The target was an SMI1/KNR4 family protein from Streptomyces.

Target sequence: MADPTRSAWFNRMTATGLTVSGDPAPVGVPSVIEAMQSVANWEVQPVAEVPLSHPEALQEVDRQWYTQATHNGLFGEGNSFLLSISGSGSSAFGWVVVKWVPGAELAPRLARAEEGLDFVAMSMDGRVVCAVTEEEYEYWIVVQHLR

Starting minibinder sequence: KRSTNRIRLMYKYLDALMAELDRALEEEDEDDDDDSEEREREIESLMEKIIEALISMIVAMIRRAQ

Modelled complex:
Amino acid sequence: MADPTRSAWFNRMTATGLTVSGDPAPVGVPSVIEAMQSVANWEVQPVAEVPLSHPEALQEVDRQWYTQATHNGLFGEGNSFLLSISGSGSSAFGWVVVKWVPGAELAPRLARAEEGLDFVAMSMDGRVVCAVTEEEYEYWIVVQHLR
Amino acid sequence: KRSTNRIRLMYKYLDALMAELDRALEEEDEDDDDDSEEREREIESLMEKIIEALISMIVAMIRRAQ
């Protein structure tokens, strides 16, 4: 029997519009907590900022995030990557293997949920972390290279 | 517009650490055997990270006030 909290987590993950592969996360990659630590460091600067007042802010967040993820090598074979979204249990349930699909509306779909749009993504080899967060006046896209 | 406020990322990291600490403490109450040393180290590590994050947030707030 699946834990009800885990079932709710997976339902939110499928609502992202990404392809959820069902494959287990790679062994030996940094944990969600470690990835969050890397992007929460006070010295980290966003690689892109989108003002909350931007007329189509959430669509622009998707565009900027995808551009930064592509340029920094987040996507693996078949546009695969690891995703953790906001919500209870995000650190406890770990990474979910997903694939980016053309026309995805990740930020807009996450923003509709009460848990919010914030998410952390990691490359399948554990070397790149990309994150999106809502800050006071703007959305931040953050990229960190691990090792 | 005002300067960006990166403290929100730090709050989310702190929330995740607190959730992990709560989980580790609940497991300690259920364990009564040899796994306690490893769990104690996990709890100590989480507490150290929480303290470090709090200090970082305080330093950041002081710098913004200047």
């Amino acid at each position: 029997m699946a834990d009800p909290t885990r079932s709710a987590w997976f339902n939110r993950m499928t609502a992202t519009g990404l392809t959820v592969s069902g494959d287990p996360a790679p062994v030996g990659v940094p944990s969600v907590i470690e990835a969050m630590q890397s992007v929460a460091n006070w010295e980290v600067q966003p690689v892109a900022e989108v003002p909350l007042s931007h007329p189509e802010a959430l669509q622009e967040v998707d565009r900027q995030w995808y551009t930064q993820a592509t340029h920094n090598g987040l996507f693996g074979e078949g546009n695969s990557f690891l995703l953790s979204i906001s919500g209870s249990g995000s650190s406890a349930f770990g990474w979910v293997v997903v694939k980016w699909v053309p026309g995805a509306e990740l930020a807009p779909r996450l923003a509709r949920a009460e848990e919010g749009l914030d998410f952390v993504a990691m490359s399948m080899d554990g070397r790149v972390v990309c994150a999106v967060t809502e800050e006071e006046y703007e959305y931040w896209i953050v990229v960190q290279h691990l090792r | 517009k005002r300067s960006t406020n990166r403290i929100r990322l730090m709050y989310k990291y702190l929330d995740a650490l607190m959730a992990e600490l709560d989980r580790a403490l609940e497991e300690e109450d259920e364990d009564d055997d040899d796994d306690s040393e490893e769990r104690e180290r996990e709890i100590e590590s989480l507490m150290e990270k929480i303290i470090e994050a709090l200090i970082s947030m305080i330093v950041a707030m002081i710098r913004r006030a200047q």

Every structure and binding effect here was predicted rather than measured, so experiments might tell a different story.

## Variant 1

We began with Y13->F/A19->V in the binder's first helix. The starting design could not be placed reliably on the target, so neither residue had assignable contacts. There was reason to expect that the pair made binding neither stronger nor weaker. Removing a hydroxyl and enlarging a small side chain left the placement just as uncertain, and the starting design remained our baseline.

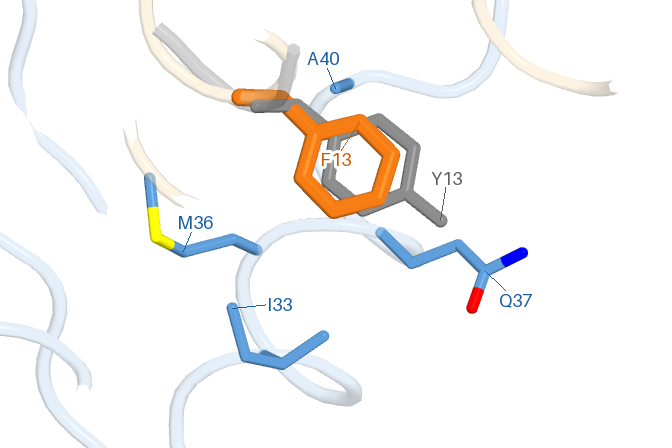
Binder mutation Y13->F, with the old side chain in gray, the new one in orange, and target residues I33, M36, Q37 and A40 in blue. The close-ups each come from a single predicted structure, whose polar contacts are dashed; the text follows the consensus of the predictions, so the two can differ.

## Variant 2

Next came K1->H/T4->I in the binder's N-terminal loop, again with no contacts to go on. The bottom line was that predicted binding was unaffected. The binder still had no convincing position on the target, and both mutations were dropped.

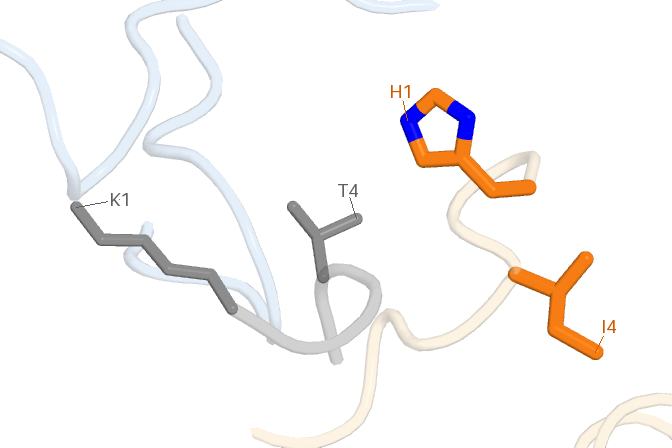
Binder mutations K1->H/T4->I, with the old binder laid onto the new pose and no target residue near enough to draw.

## Variant 3

I7->R/A16->V changed two first-helix residues whose partners were likewise unknown. Against the baseline, the prediction came out better, and we carried both forward.

Now we had an interface to look at. Binder R7 lay against target W42 and W140, while binder V16 met target M36 and S91. Arginine pairs well with aromatic rings, and valine offers more nonpolar surface than alanine, so either could have helped the binder settle.

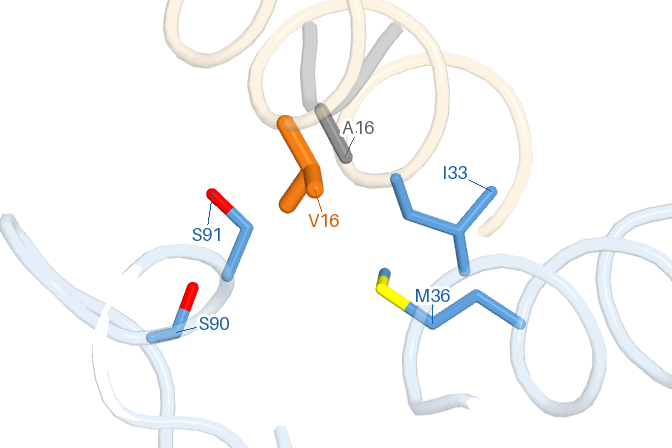
Binder mutation A16->V beside target I33, M36, S90 and S91.

## Variant 4

Y13->L/S56->N involved both helices. Binder Y13 had rested on target M36, Q37 and A40, while S56, in the second helix, only grazed target W42. Relative to the baseline, the pair raised predicted affinity and was kept.

L13 held on to target M36 and Q37. N56 reached target N41 and W42 and hydrogen-bonded to the W42 backbone. Elsewhere, binder R7 left that tryptophan and gained a backbone hydrogen bond to target E135. Asparagine's longer reach plausibly helped, and leucine may have fitted the target helix more easily, but their effects were not separated.

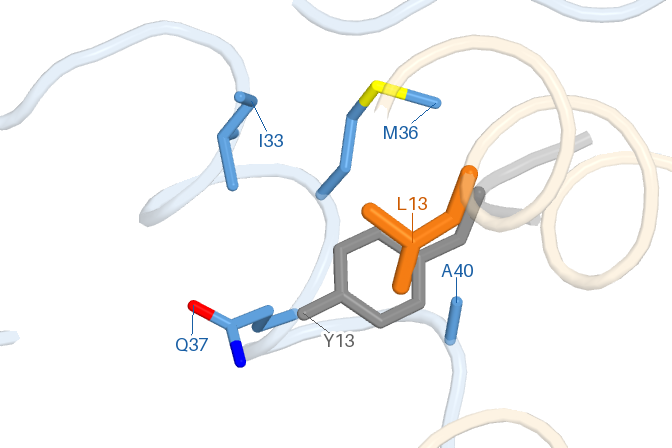
Binder mutation Y13->L among target I33, M36, Q37 and A40.

## Variant 5

Then came N5->Y/L9->F/V59->I/R64->E. Binder N5, in the loop, had brushed target E136, and L9 had touched target D118, V120 and T133. On the binder's second helix, V59 had leaned on target W42, and R64 had formed a salt bridge with target E136. The calculations gave reason to expect stronger binding, and this became the baseline.

Y5 settled against target E136, and F9 spread across target M36, V39, A40, D118 and T133. I59 stayed on W42, while E64 had no lasting partner. Phenylalanine may have filled that partly nonpolar patch more fully, though all we could say was that the set outweighed the lost salt bridge.

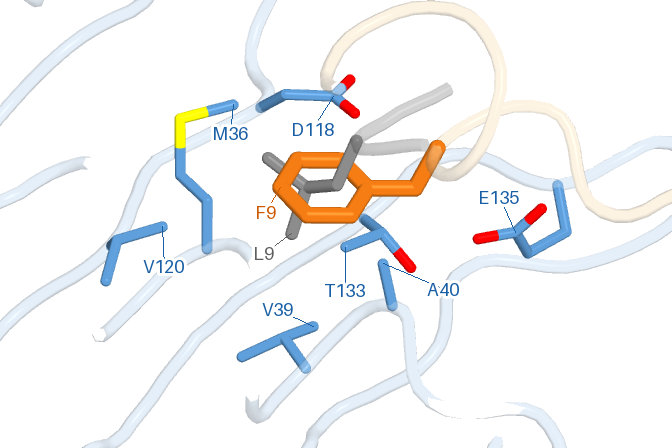
Binder mutation L9->F with target M36, V39, A40, D118, V120, T133 and E135.

## Variant 6

The next set was R7->I/M47->E/I55->E/R63->K. Binder R7 had made a salt bridge with target E135, hydrogen-bonded to the V39 backbone and touched W140. In the second helix, M47 and I55 had no steady partners, and R63 lay on target W42. The bottom line here was poorer predicted binding, so the baseline stood.

I7 made only a backbone hydrogen bond to target E135. K63 still touched W42, but binder N56 lost its packing against target N41 and W42. Losing arginine's polar contacts at position 7 was one plausible cost, although the second-helix mutations could also have contributed.

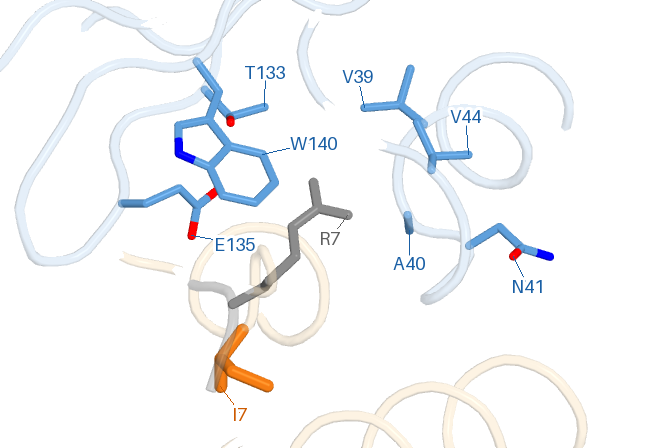
Binder mutation R7->I near target residues including V39, E135 and W140.

## Variant 7

E20->T/R63->K replaced a first-helix glutamate that had hydrogen-bonded to target S91, along with that same arginine on target W42. Compared with the baseline, the computed result was far worse, and neither was kept.

T20 touched target I33 instead of S91, while K63 remained on W42. Farther away, binder R7 lost its bonds to target V39 and E135. Threonine may have been too short to reach S91, and lysine lacks arginine's flat group for stacking on tryptophan. R63->K had now appeared in two setbacks, though in neither case alone.

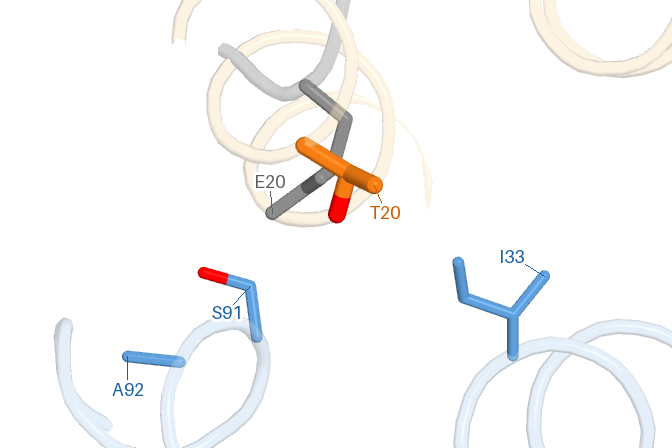
Binder mutation E20->T beside target I33, S91 and A92.

## Variant 8

F9->M/E20->Q exchanged the binder ring lying across target M36, V39, A40, D118 and T133, and neutralized the glutamate at target S91. Taking the baseline as reference, the pair lowered modelled affinity and was set aside.

M9 touched target M36, A40, V120 and T133, while Q20 met target I33 and hydrogen-bonded to the S91 backbone. Both remained engaged, so the contacts did not readily explain the decline. Losing the charge at position 20 was a possibility shared with the previous variant.

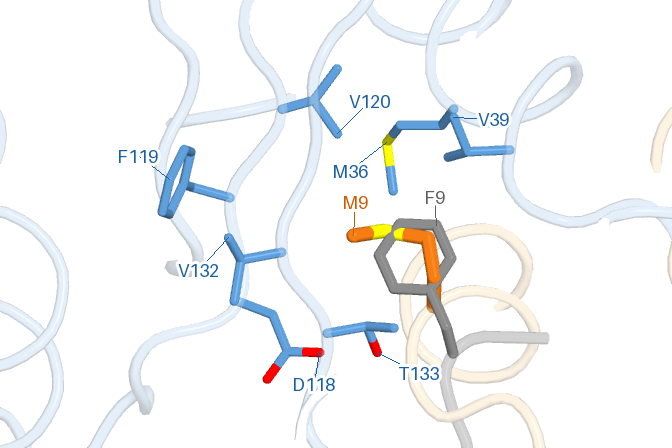
Binder mutation F9->M among target residues including M36, V39, D118, V120 and T133.

## Variant 9

K1->H came on its own, at a binder terminus with no steady target contact. There was reason to expect binding of about the same strength. Histidine found no lasting partner either, which probably explained the indifference, and K1 stayed.

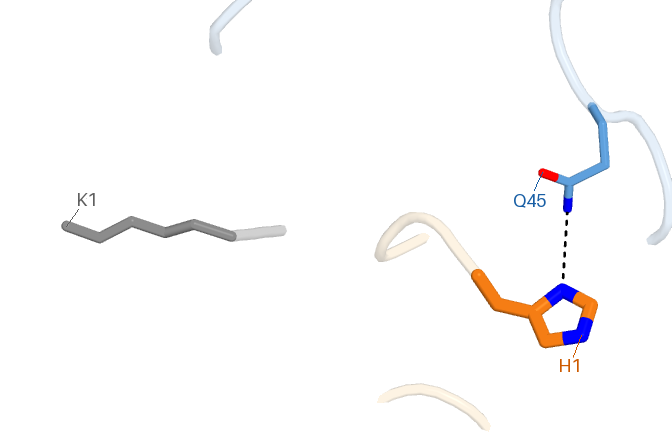
Binder mutation K1->H near target Q45, with the old binder laid onto the new pose.

## Variant 10

R6->P changed the loop residue just before the binder's first helix, where arginine had made no consistent contact. The bottom line was improved predicted binding, and proline joined the baseline.

P6 sat against target W140. Binder S3 gained hydrogen bonds to target E138, and binder K1 reached target Y137, although binder R7 gave up its V39 hydrogen bond, E135 salt bridge and W140 contact. Here one mutation earned the credit. Proline restricts the backbone and fits well against aromatic rings, so it probably helped organize the loop along the target.

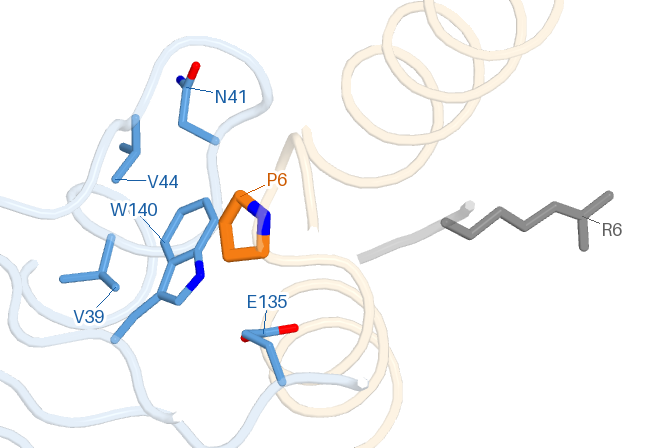
Binder mutation R6->P with target V39, N41, V44, E135 and W140, the old binder laid onto the new pose.

## Variant 11

We then saw K1->H/R8->K. Binder K1 now rested on target Y137, and R8 had a salt bridge with target E134, plus packing and a backbone hydrogen bond to E135. The prediction put variant and baseline about level, so nothing was carried forward.

H1 kept the Y137 contact, and K8 kept those with E135. The salt bridge disappeared, perhaps offset by new hydrogen bonds from binder K12 and E20 to target S86 and S91, respectively.

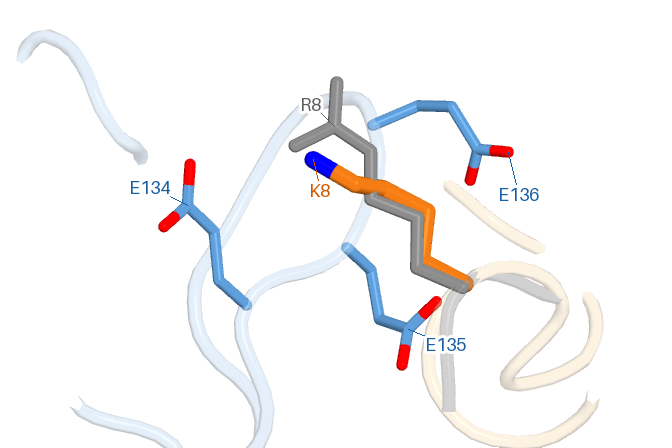
Binder mutation R8->K beside target E134, E135 and E136.

## Variant 12

K1->F/R8->M/L13->I/I59->M spanned the interface. On the target, binder K1 had contacted Y137, R8 had engaged E134 and E135, L13 had covered M36, Q37 and A40, and I59 had touched W42. Set against the baseline, the combination lowered expected affinity and was dropped.

The replacements kept much the same partners, but M8 could not form the E134 salt bridge, and binder M10 lost target N41. That bridge had seemed dispensable with lysine, so losing positive charge beside an acidic stretch was a likelier cost. The other changes in shape could also have mattered.

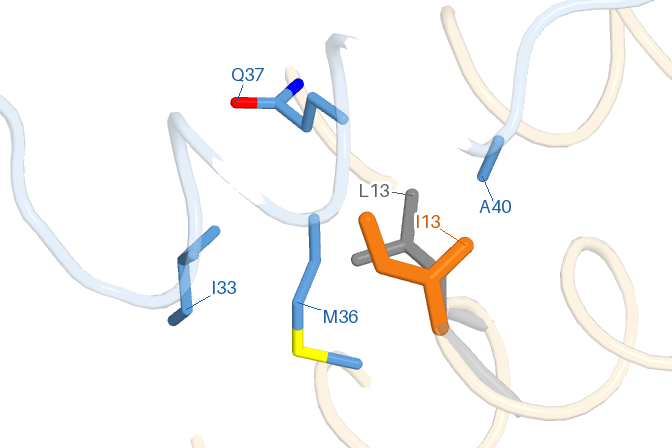
Binder mutation L13->I among target I33, M36, Q37 and A40.

## Variant 13

L17->I altered a first-helix residue lying against target I33. We had reason to expect that it neither strengthened nor weakened binding. Isoleucine made the same contact, suggesting that either nonpolar shape served, and the baseline kept L17.

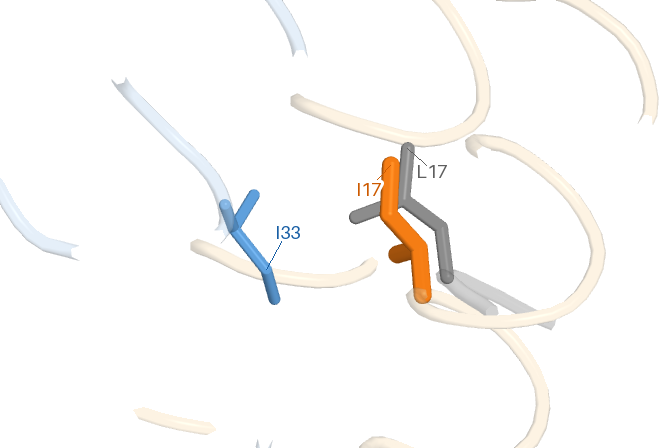
Binder mutation L17->I next to target I33.

## Variant 14

P6->D/K49->R replaced the binder's proline on target W140 and a second-helix lysine on target I33 and Q37. The bottom line was much poorer predicted binding, and the baseline held.

D6 touched target E135 and W140, while R49 gained a salt bridge with target E34 and a hydrogen bond to Q37. Binder S3, however, lost its hold on target E138 and W140. Aspartate may have loosened the loop while placing negative charge beside a glutamate. That fitted proline's earlier benefit, although a cost from R49 could not be excluded.

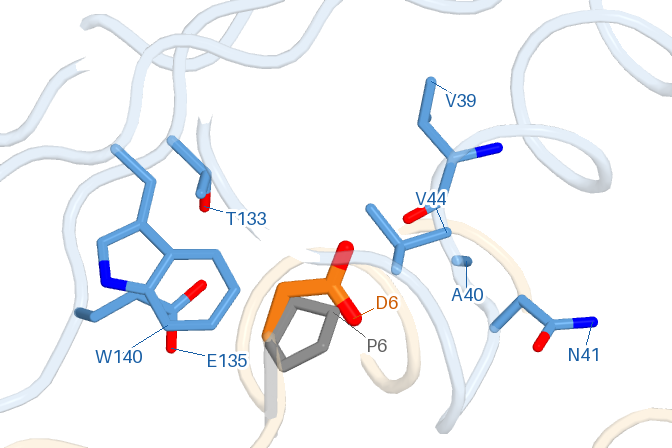
Binder mutation P6->D near target residues including N41, E135 and W140.

## Variant 15

Y5->S/F9->V swapped two binder aromatics for smaller residues. Y5 had only skimmed target W42, E135 and W140, whereas F9 had covered target M36, V39, A40, D118, V120 and T133. The pair kept predicted affinity near baseline and was not adopted.

V9 packed only against target A40 and T133, keeping the backbone hydrogen bond to E135. S5 touched target W42 and hydrogen-bonded to its backbone. Either that gain compensated, or the large ring at position 9 mattered less than its contacts suggested.

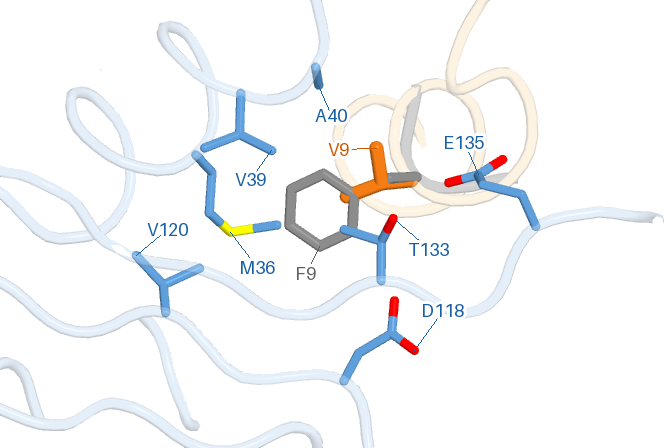
Binder mutation F9->V with target M36, V39, A40, D118, V120, T133 and E135.

## Variant 16

E52->T changed a second-helix residue in glancing contact with target Q37. The computed comparison with the baseline came out roughly even. Threonine had no steady partner, suggesting that the original contact contributed little, and E52 remained.

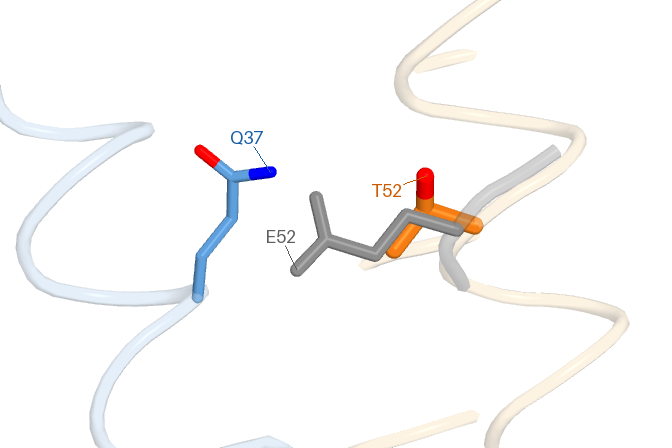
Binder mutation E52->T near target Q37.

## Variant 17

S45->W put a large ring on the second helix, where serine had made no lasting target contact. There was reason to expect essentially unchanged binding, so S45 stayed.

W45 lay against target I33 and E34, and binder K49 and E52 gained hydrogen bonds to target Q37. The contacts did not explain why these additions brought no benefit.

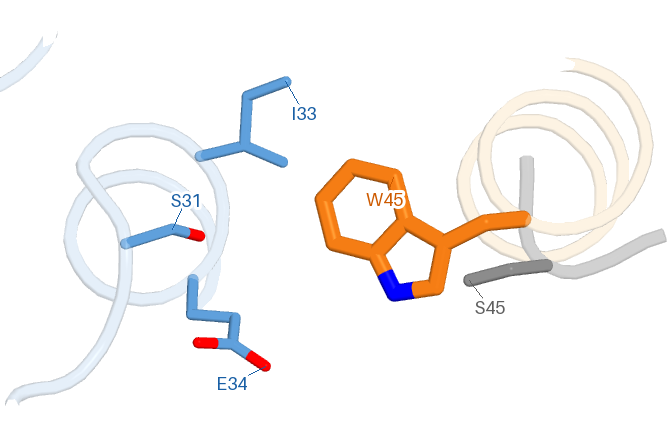
Binder mutation S45->W beside target S31, I33 and E34.

## What the predictions favored

The best design was variant 10, predicted to bind far better than the start, with a confidently modelled interface. It carried N5->Y/R6->P/I7->R/L9->F/Y13->L/A16->V/S56->N/V59->I/R64->E.

Final sequence: KRSTYPRRFMYKLLDVLMAELDRALEEEDEDDDDDSEEREREIESLMEKIIEALINMIIAMIREAQ

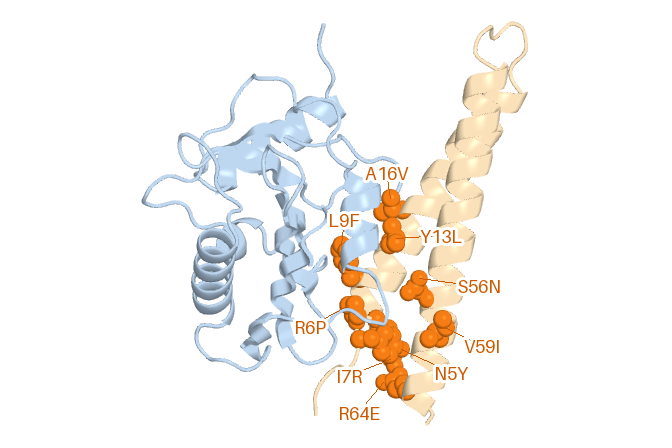
The whole final complex, with the target in pale blue, the binder in pale orange, and side chains that differ from the start as orange spheres.

So what did this target want? The predictions most clearly favored proline at binder position 6, against target W140, with binder S3 hydrogen-bonding to target E138. Less directly, they favored positive side chains at binder positions 7 and 8, beside the target's acidic E134 to E136, while binder K12 paired with target D118.

Along the first helix, nonpolar F9, M10, L13, V16 and L17 covered the target surface from I33 to N41, with some latitude at positions 9 and 17. On the second helix, the favored design surrounded target W42 with a hydrogen-bonding N56, a nonpolar I59 and the long side chain of R63.

The predictions argued against aspartate at binder position 6, uncharged residues at 7 or 8, replacing E20, and lysine at 63, although each warning came from mutations made in combination. Extra bulk at position 45 added contact without improving predicted binding.